User: What chemical problem does a binder face on the GAF domain-containing protein from a Gemmatimonadaceae bacterium?

The target sequence is: MARPLLSFLRDDRGQDPEELVPTPQSMPIASANAARVGADSILAVRNAFEAQLRCGGLAAALAMLNERTRFRFTGLYRVAPPQLLNIALYDRENPTLSIAGAVCALTDTYCSIVYERGRAFRVSDAPAEVRLYAHPARDSVQSYAGVPVRLPGGNVLGTLCHFDGRPRIMPASELSVLREVAPFLVSWLRADD

The starting 63-residue minibinder is: MREEYKKIAEEMKKMSKEEQKKLAIELAKEVEEGRYSIFELIMLLDLSGEIAQVLVEAAKKYQ

Predicted starting complex, target first:
Amino acid sequence: MARPLLSFLRDDRGQDPEELVPTPQSMPIASANAARVGADSILAVRNAFEAQLRCGGLAAALAMLNERTRFRFTGLYRVAPPQLLNIALYDRENPTLSIAGAVCALTDTYCSIVYERGRAFRVSDAPAEVRLYAHPARDSVQSYAGVPVRLPGGNVLGTLCHFDGRPRIMPASELSVLREVAPFLVSWLRADD
Amino acid sequence: MREEYKKIAEEMKKMSKEEQKKLAIELAKEVEEGRYSIFELIMLLDLSGEIAQVLVEAAKKYQ
């Protein structure tokens, strides 16, 4: 069945401002100290993620990321316009499910926004976001936080994301974790094997 | 389009597991036609891992 003619509304809103994550303009001594402690914590998570990826593989590494949040799903996707290809999915409610190789239209997902903007995108309650009213995922994927996975040259190969059918809040620190670990995942997106 | 998911979810709550598998196979054709996404079906219909796997395998056969 063909999608409604209003499908252009599903895509045009992918250019929302990125400011779902506050960025300090300046850092007083106390703020700079908190930022340094946060960076050390993220590096510890990065090192644990790298070790888990090595020892337990991609599925275990995604589970580790997911279990830090309340989001139901964590996924790694290859972007191949007009398609989005699942490389791996962790579903906390069905941990043994494998949907690797599943394909969908890129424009039907919030990953299109990450790909188009080349930067992180998050939404805590998509039905409440009027600028997403035309997006095809709005009513079904009600929360999302995703970051691009990039080649060294800057090209976006894919996305690493958390998402849920319910509203969820993504702390800025957990978005930073996604950014920090994404480079380790390039090889799963670039090589055919 | 969301009303379609609601109707399917309501009907699935009445179904046996075998009936749910049959429906998942039917839905796989719709996924290949681009009408539904596998992720939306898993979330909105609260598919068990077994039923979700049937959906995924069936959708691959239509490729």

Expert: The site mixes aromatic and aliphatic side chains with polar groups and loop backbone. A binder has to bury greasy surface without leaving hydrogen-bonding groups stranded. All structures and binding outcomes here are predictions from modelled complexes, not measurements. Each candidate is compared with the parent, meaning the best design so far.

User: The starting binder has no reliable pose, so its contacts are unknown. Which is predicted to bind more tightly, that parent or a candidate with L44I in helix 3 and Q53R in helix 4?

Expert: The parent. The candidate also lacks a reliable pose, so contacts cannot explain the decline, and both swaps are dropped.

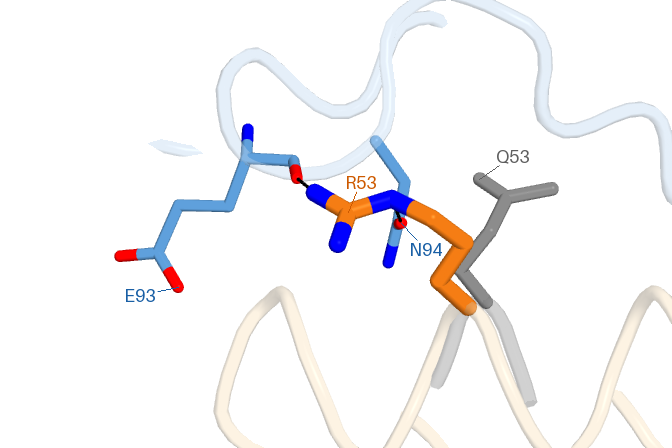
Q53R near target E93 and N94, with the old binder laid onto the new pose; old side chains are gray, new ones orange and target residues blue. Throughout, dashed lines are the polar contacts of just the one model drawn; the text follows the consensus of the predictions, so the two can differ.

User: How do R2N and G34N, both in binder loops with no known contacts, affect predicted recognition?

Expert: It looks essentially the same. Asparagine at these positions yields no dependable pose, and the parent stays.

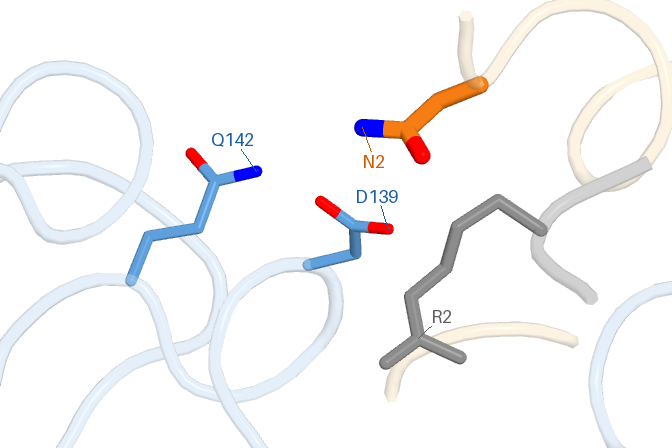
R2N near target D139 and Q142, with the old binder laid onto the new pose.

User: Binder G49, in helix 4, has no known partner either. Is G49V predicted to enhance affinity, reduce it or be neutral?

Expert: Neutral. Valine adds hydrophobic surface, but the binder's placement remains uncertain, so the parent is unchanged.

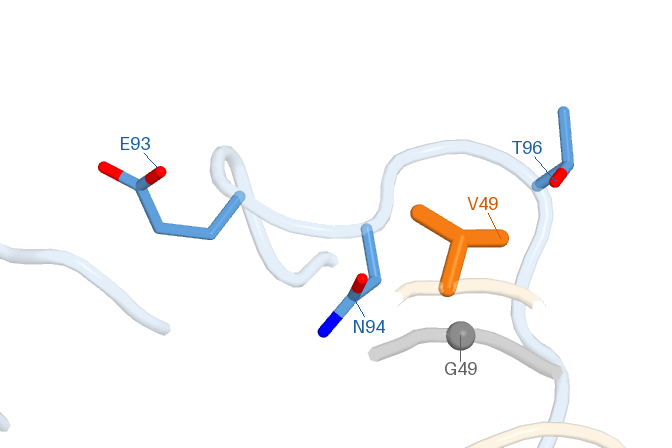
G49V with target E93, N94 and T96.

User: Now pair G49V with I38L in helix 3, again with no contacts to go on. Which is predicted to bind more tightly, candidate or parent?

Expert: The candidate, by a wide margin, and it becomes the parent. A defined pose appears: V49 rests against target N94 and L97 and makes a backbone hydrogen bond with N94, while L38 grazes target A102. Since G49V alone changes little, I38L matters, either by itself or in combination. Its light contact hardly explains the gain; perhaps moving the side-chain branch helps helix 3 settle.

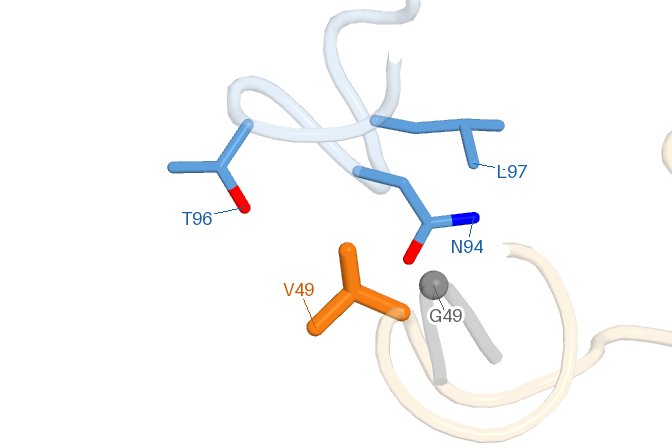
G49V with target N94, T96 and L97.

User: In this parent, binder E40 lies against target S140 and hydrogen-bonds to it, while binder A52 touches target L97. What do E40V and A52V do to predicted recognition?

Expert: It suffers badly, and both are discarded. The valines still touch the same partners, but V40 cannot supply the side-chain hydrogen bond. Binder F39 also trades target F73, V141 and F163 for Y77, I99 and C104. The lost bond is a plausible cause, though the swaps are not separated.

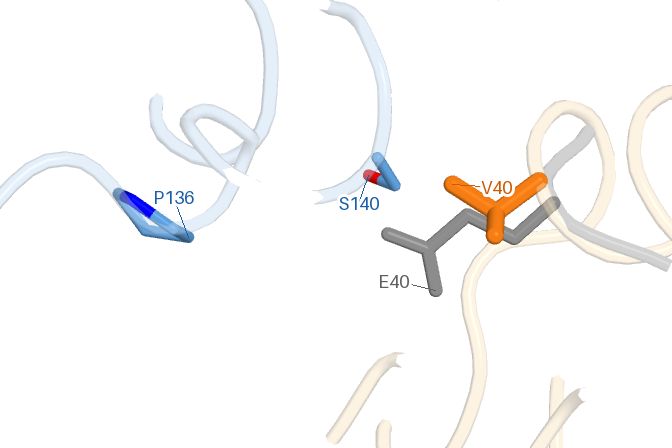
E40V with target P136 and S140.

User: Binder R2 sits against target D139 and hydrogen-bonds to its backbone; binder L44 only brushes target S140. How would you categorise R2F with L44Q?

Expert: As strongly affinity-reducing in the prediction, so the parent stands. F2 merely skims D139, and Q44 stays marginal at S140. Binder F39 loses target V141, and V49 loses L97. Phenylalanine offers neither a side-chain donor nor a positive charge beside the aspartate, which may contribute.

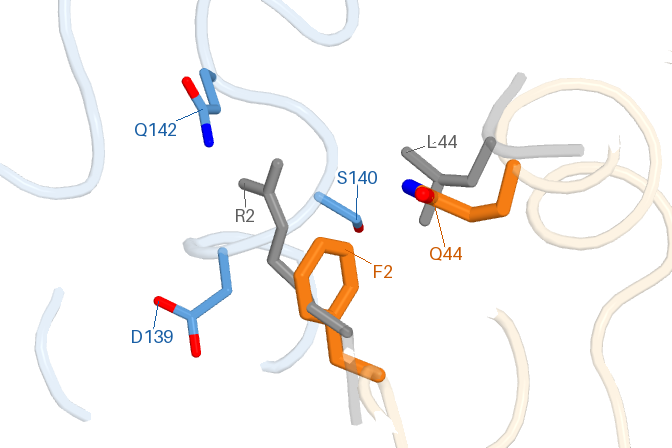
R2F and L44Q with target D139, S140 and Q142.

User: Binder Q53 leans on target L97 and hydrogen-bonds to the S98 backbone, and L44 has that faint S140 contact. Does the parent or a candidate with L44V and Q53N have the tighter predicted binding?

Expert: The parent, by far, and it is retained. The candidate has no trustworthy pose. Asparagine keeps the amide but is a methylene shorter, so it may fall short of S98. Valine is also a poorer helix former than leucine, so either swap could be responsible.

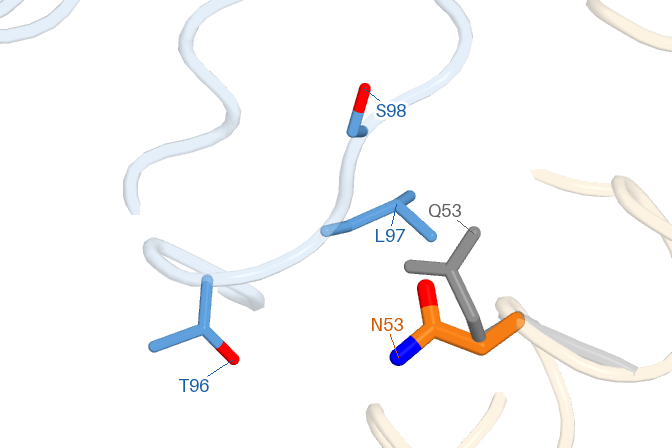
Q53N with target T96, L97 and S98, the variant laid onto the parent's pose.

User: Binder M43 nestles against target F73, S140 and G165, with a backbone hydrogen bond to R72, and E40 bonds to S140. What is the predicted effect of E40N and M43W on recognition?

Expert: It suffers severely and the pose becomes unreliable, so neither is kept. A rigid indole may not fit where flexible methionine does, and the shorter, neutral asparagine may miss S140.

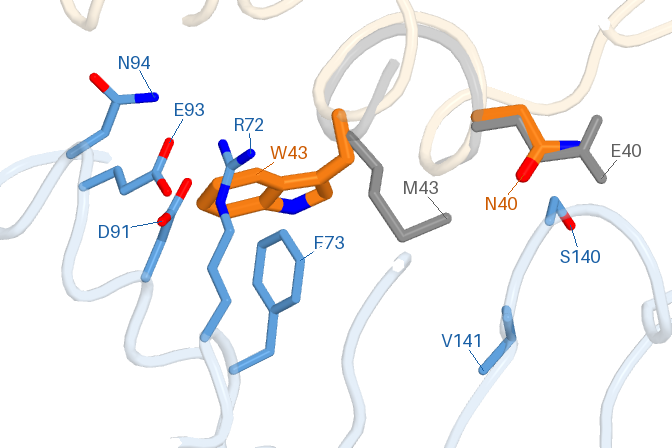
M43W and E40N with target R72, F73, D91, E93, N94, S140 and V141, the variant laid onto the parent's pose.

User: Binder V49 touches target N94 and L97, with a backbone bond to N94. Is V49L enhancing, reducing or neutral for predicted affinity?

Expert: Reducing, so valine stays. L49 keeps L97 but loses both the packing and the bond with N94, and binder Q53 loses its bond to S98. The longer side chain probably nudges helix 4 out of position along this target loop.

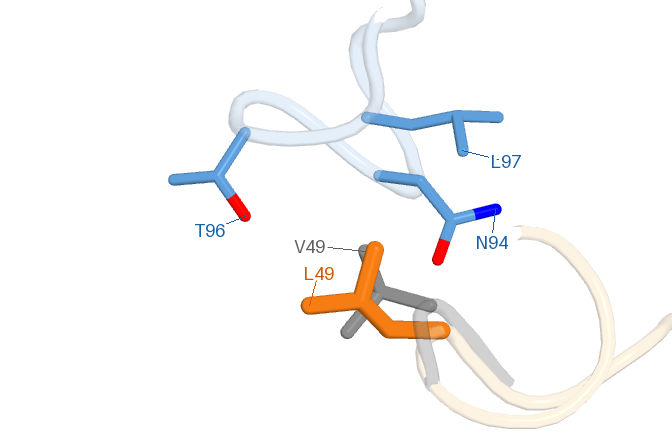
V49L with target N94, T96 and L97.

User: Binder A52 touches target L97. Between A52L and the parent, which is expected to bind more tightly?

Expert: The A52L candidate, which becomes the parent. L52 meets the same L97, and its larger side chain likely buries more of that leucine. There is some rearrangement: binder F39 gains target I99 but loses F73 and V141, and V49 no longer packs against N94.

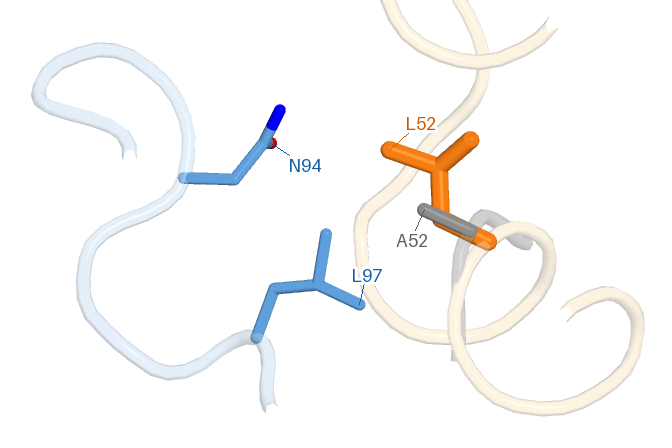
A52L with target N94 and L97.

User: Binder L38 grazes target A102, and L47, in a binder loop, grazes target N94. How does predicted recognition respond to L38Y and L47F?

Expert: It drops sharply, and both leucines remain. Y38 makes fuller contact with A102, but F47 finds no consistent partner, and binder I42 loses its backbone bond with target R72. The bulky rings may disturb the seating of helix 3.

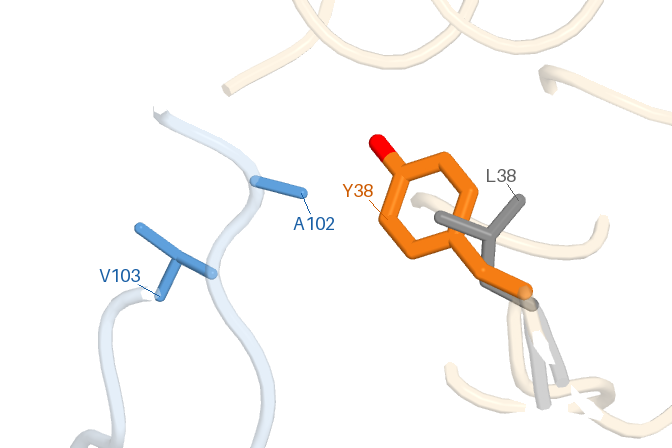
L38Y with target A102 and V103.

User: Binder I42 contacts target F73 and L97, besides that R72 bond. Binder K60 lies along target G101 and A102 and bonds to the A100 backbone. Which category fits I42L with K60R?

Expert: Strongly affinity-reducing, as modelled, so both are set aside. Their hydrogen bonds survive, but L42 loses F73, R60 loses G101 and A102, and the pose shifts. Binder F39 exchanges target L89 and I99 for V141, and binder Q63 loses its bond to the G101 backbone. Even conservative swaps alter shape, which seems to matter here.

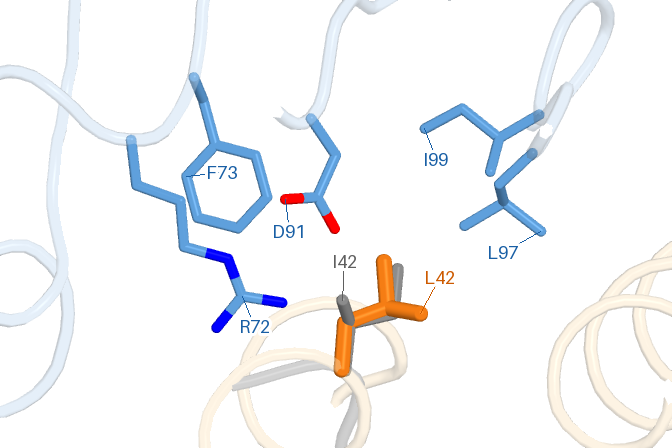
I42L with target R72, F73, D91, L97 and I99.

User: Next come L38Y and Q53N together, replacing the light A102 contact and the glutamine at target L97 and S98. Which has the tighter predicted binding, candidate or parent?

Expert: The parent, by a long way, so it carries on. No convincing pose remains. Both candidates containing Q53N lose their pose, which suggests glutamine's reach matters, although the swap never appears alone.

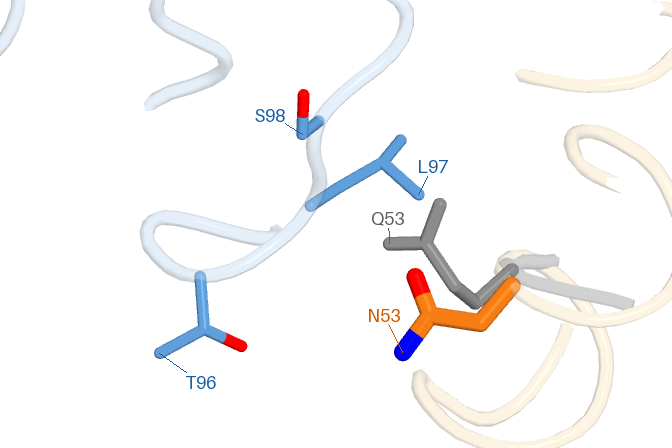
Q53N with target T96, L97 and S98, the variant laid onto the parent's pose.

User: Binder M43 touches target F73, S140 and G165, and binder L52 touches L97. What happens to predicted recognition with M43I and L52Y?

Expert: It suffers greatly, and the parent is kept. I43 holds F73 and G165 but loses S140. Y52 still meets L97, and V49 regains N94. Isoleucine may lack methionine's reach, or tyrosine may be too bulky beside L97.

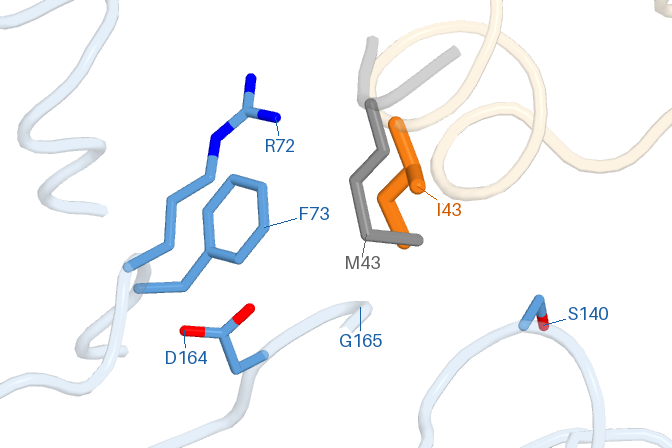
M43I with target R72, F73, S140, D164 and G165.

User: Binder F39 contacts target L89, I99 and F163, while binder L44 now has no consistent partner. How do F39I and L44Y classify for predicted affinity?

Expert: As affinity-enhancing, and both are carried forward. I39 keeps only F163, Y44 settles against target S140, and I42 loses its backbone bond with R72. Tyrosine's added surface may outweigh those losses, or the smaller isoleucine may let helix 3 sit better. Neither swap can be credited separately.

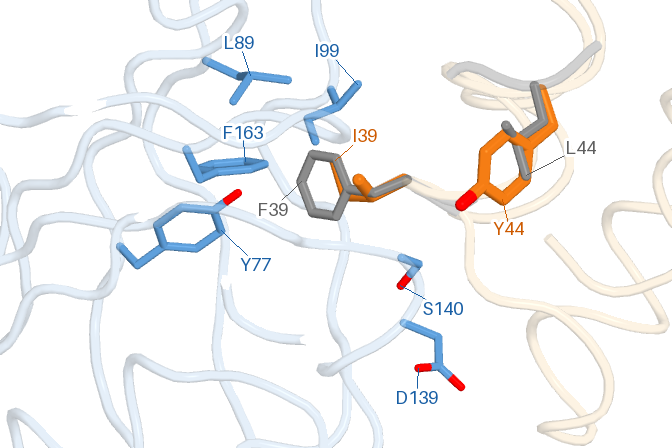
F39I and L44Y with target Y77, L89, I99, D139, S140 and F163.

User: Which design comes out best overall?

Expert: That last candidate, carrying I38L, F39I, L44Y, G49V and A52L. It has a confidently modelled interface and is predicted to bind far better than the start.

Its sequence is: MREEYKKIAEEMKKMSKEEQKKLAIELAKEVEEGRYSLIELIMYLDLSVEILQVLVEAAKKYQ

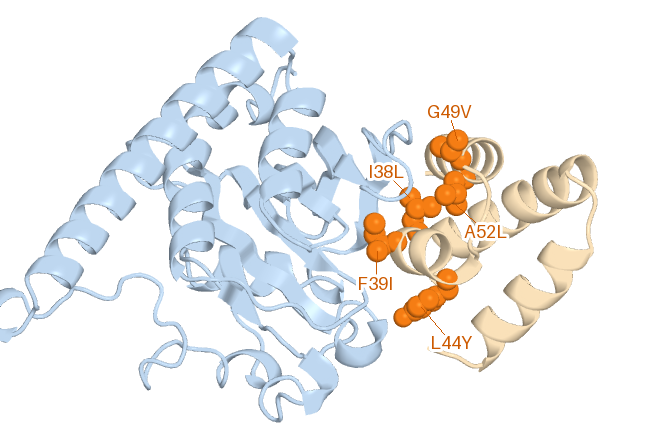
The final complex, with the target pale blue, the binder pale orange and side chains that differ from the start as orange spheres.

User: So what does this target want from a binder?

Expert: The predictions favor hydrophobic side chains of well-matched size around target L97: binder I42, compact V49 and the fuller L52, with V56 covering target I99 nearby. On helix 3, they favor I39 against target F163, flexible M43 across F73, S140 and G165, and Y44 beside S140. L38 belongs to the pair that first gives a defined pose.

Polar side chains with enough reach complete the interface: binder E40 bonds to target S140, Q53 to the S98 backbone, K60 to the A100 backbone, and Q63 to the backbone of G101 and V103.

The clearest thing to avoid is leucine at binder position 49. With less certainty, because these swaps come in pairs, the predictions also disfavor shortening E40 or Q53, replacing R2, I42, M43 or K60, and putting aromatic rings at positions 38, 47 or 52.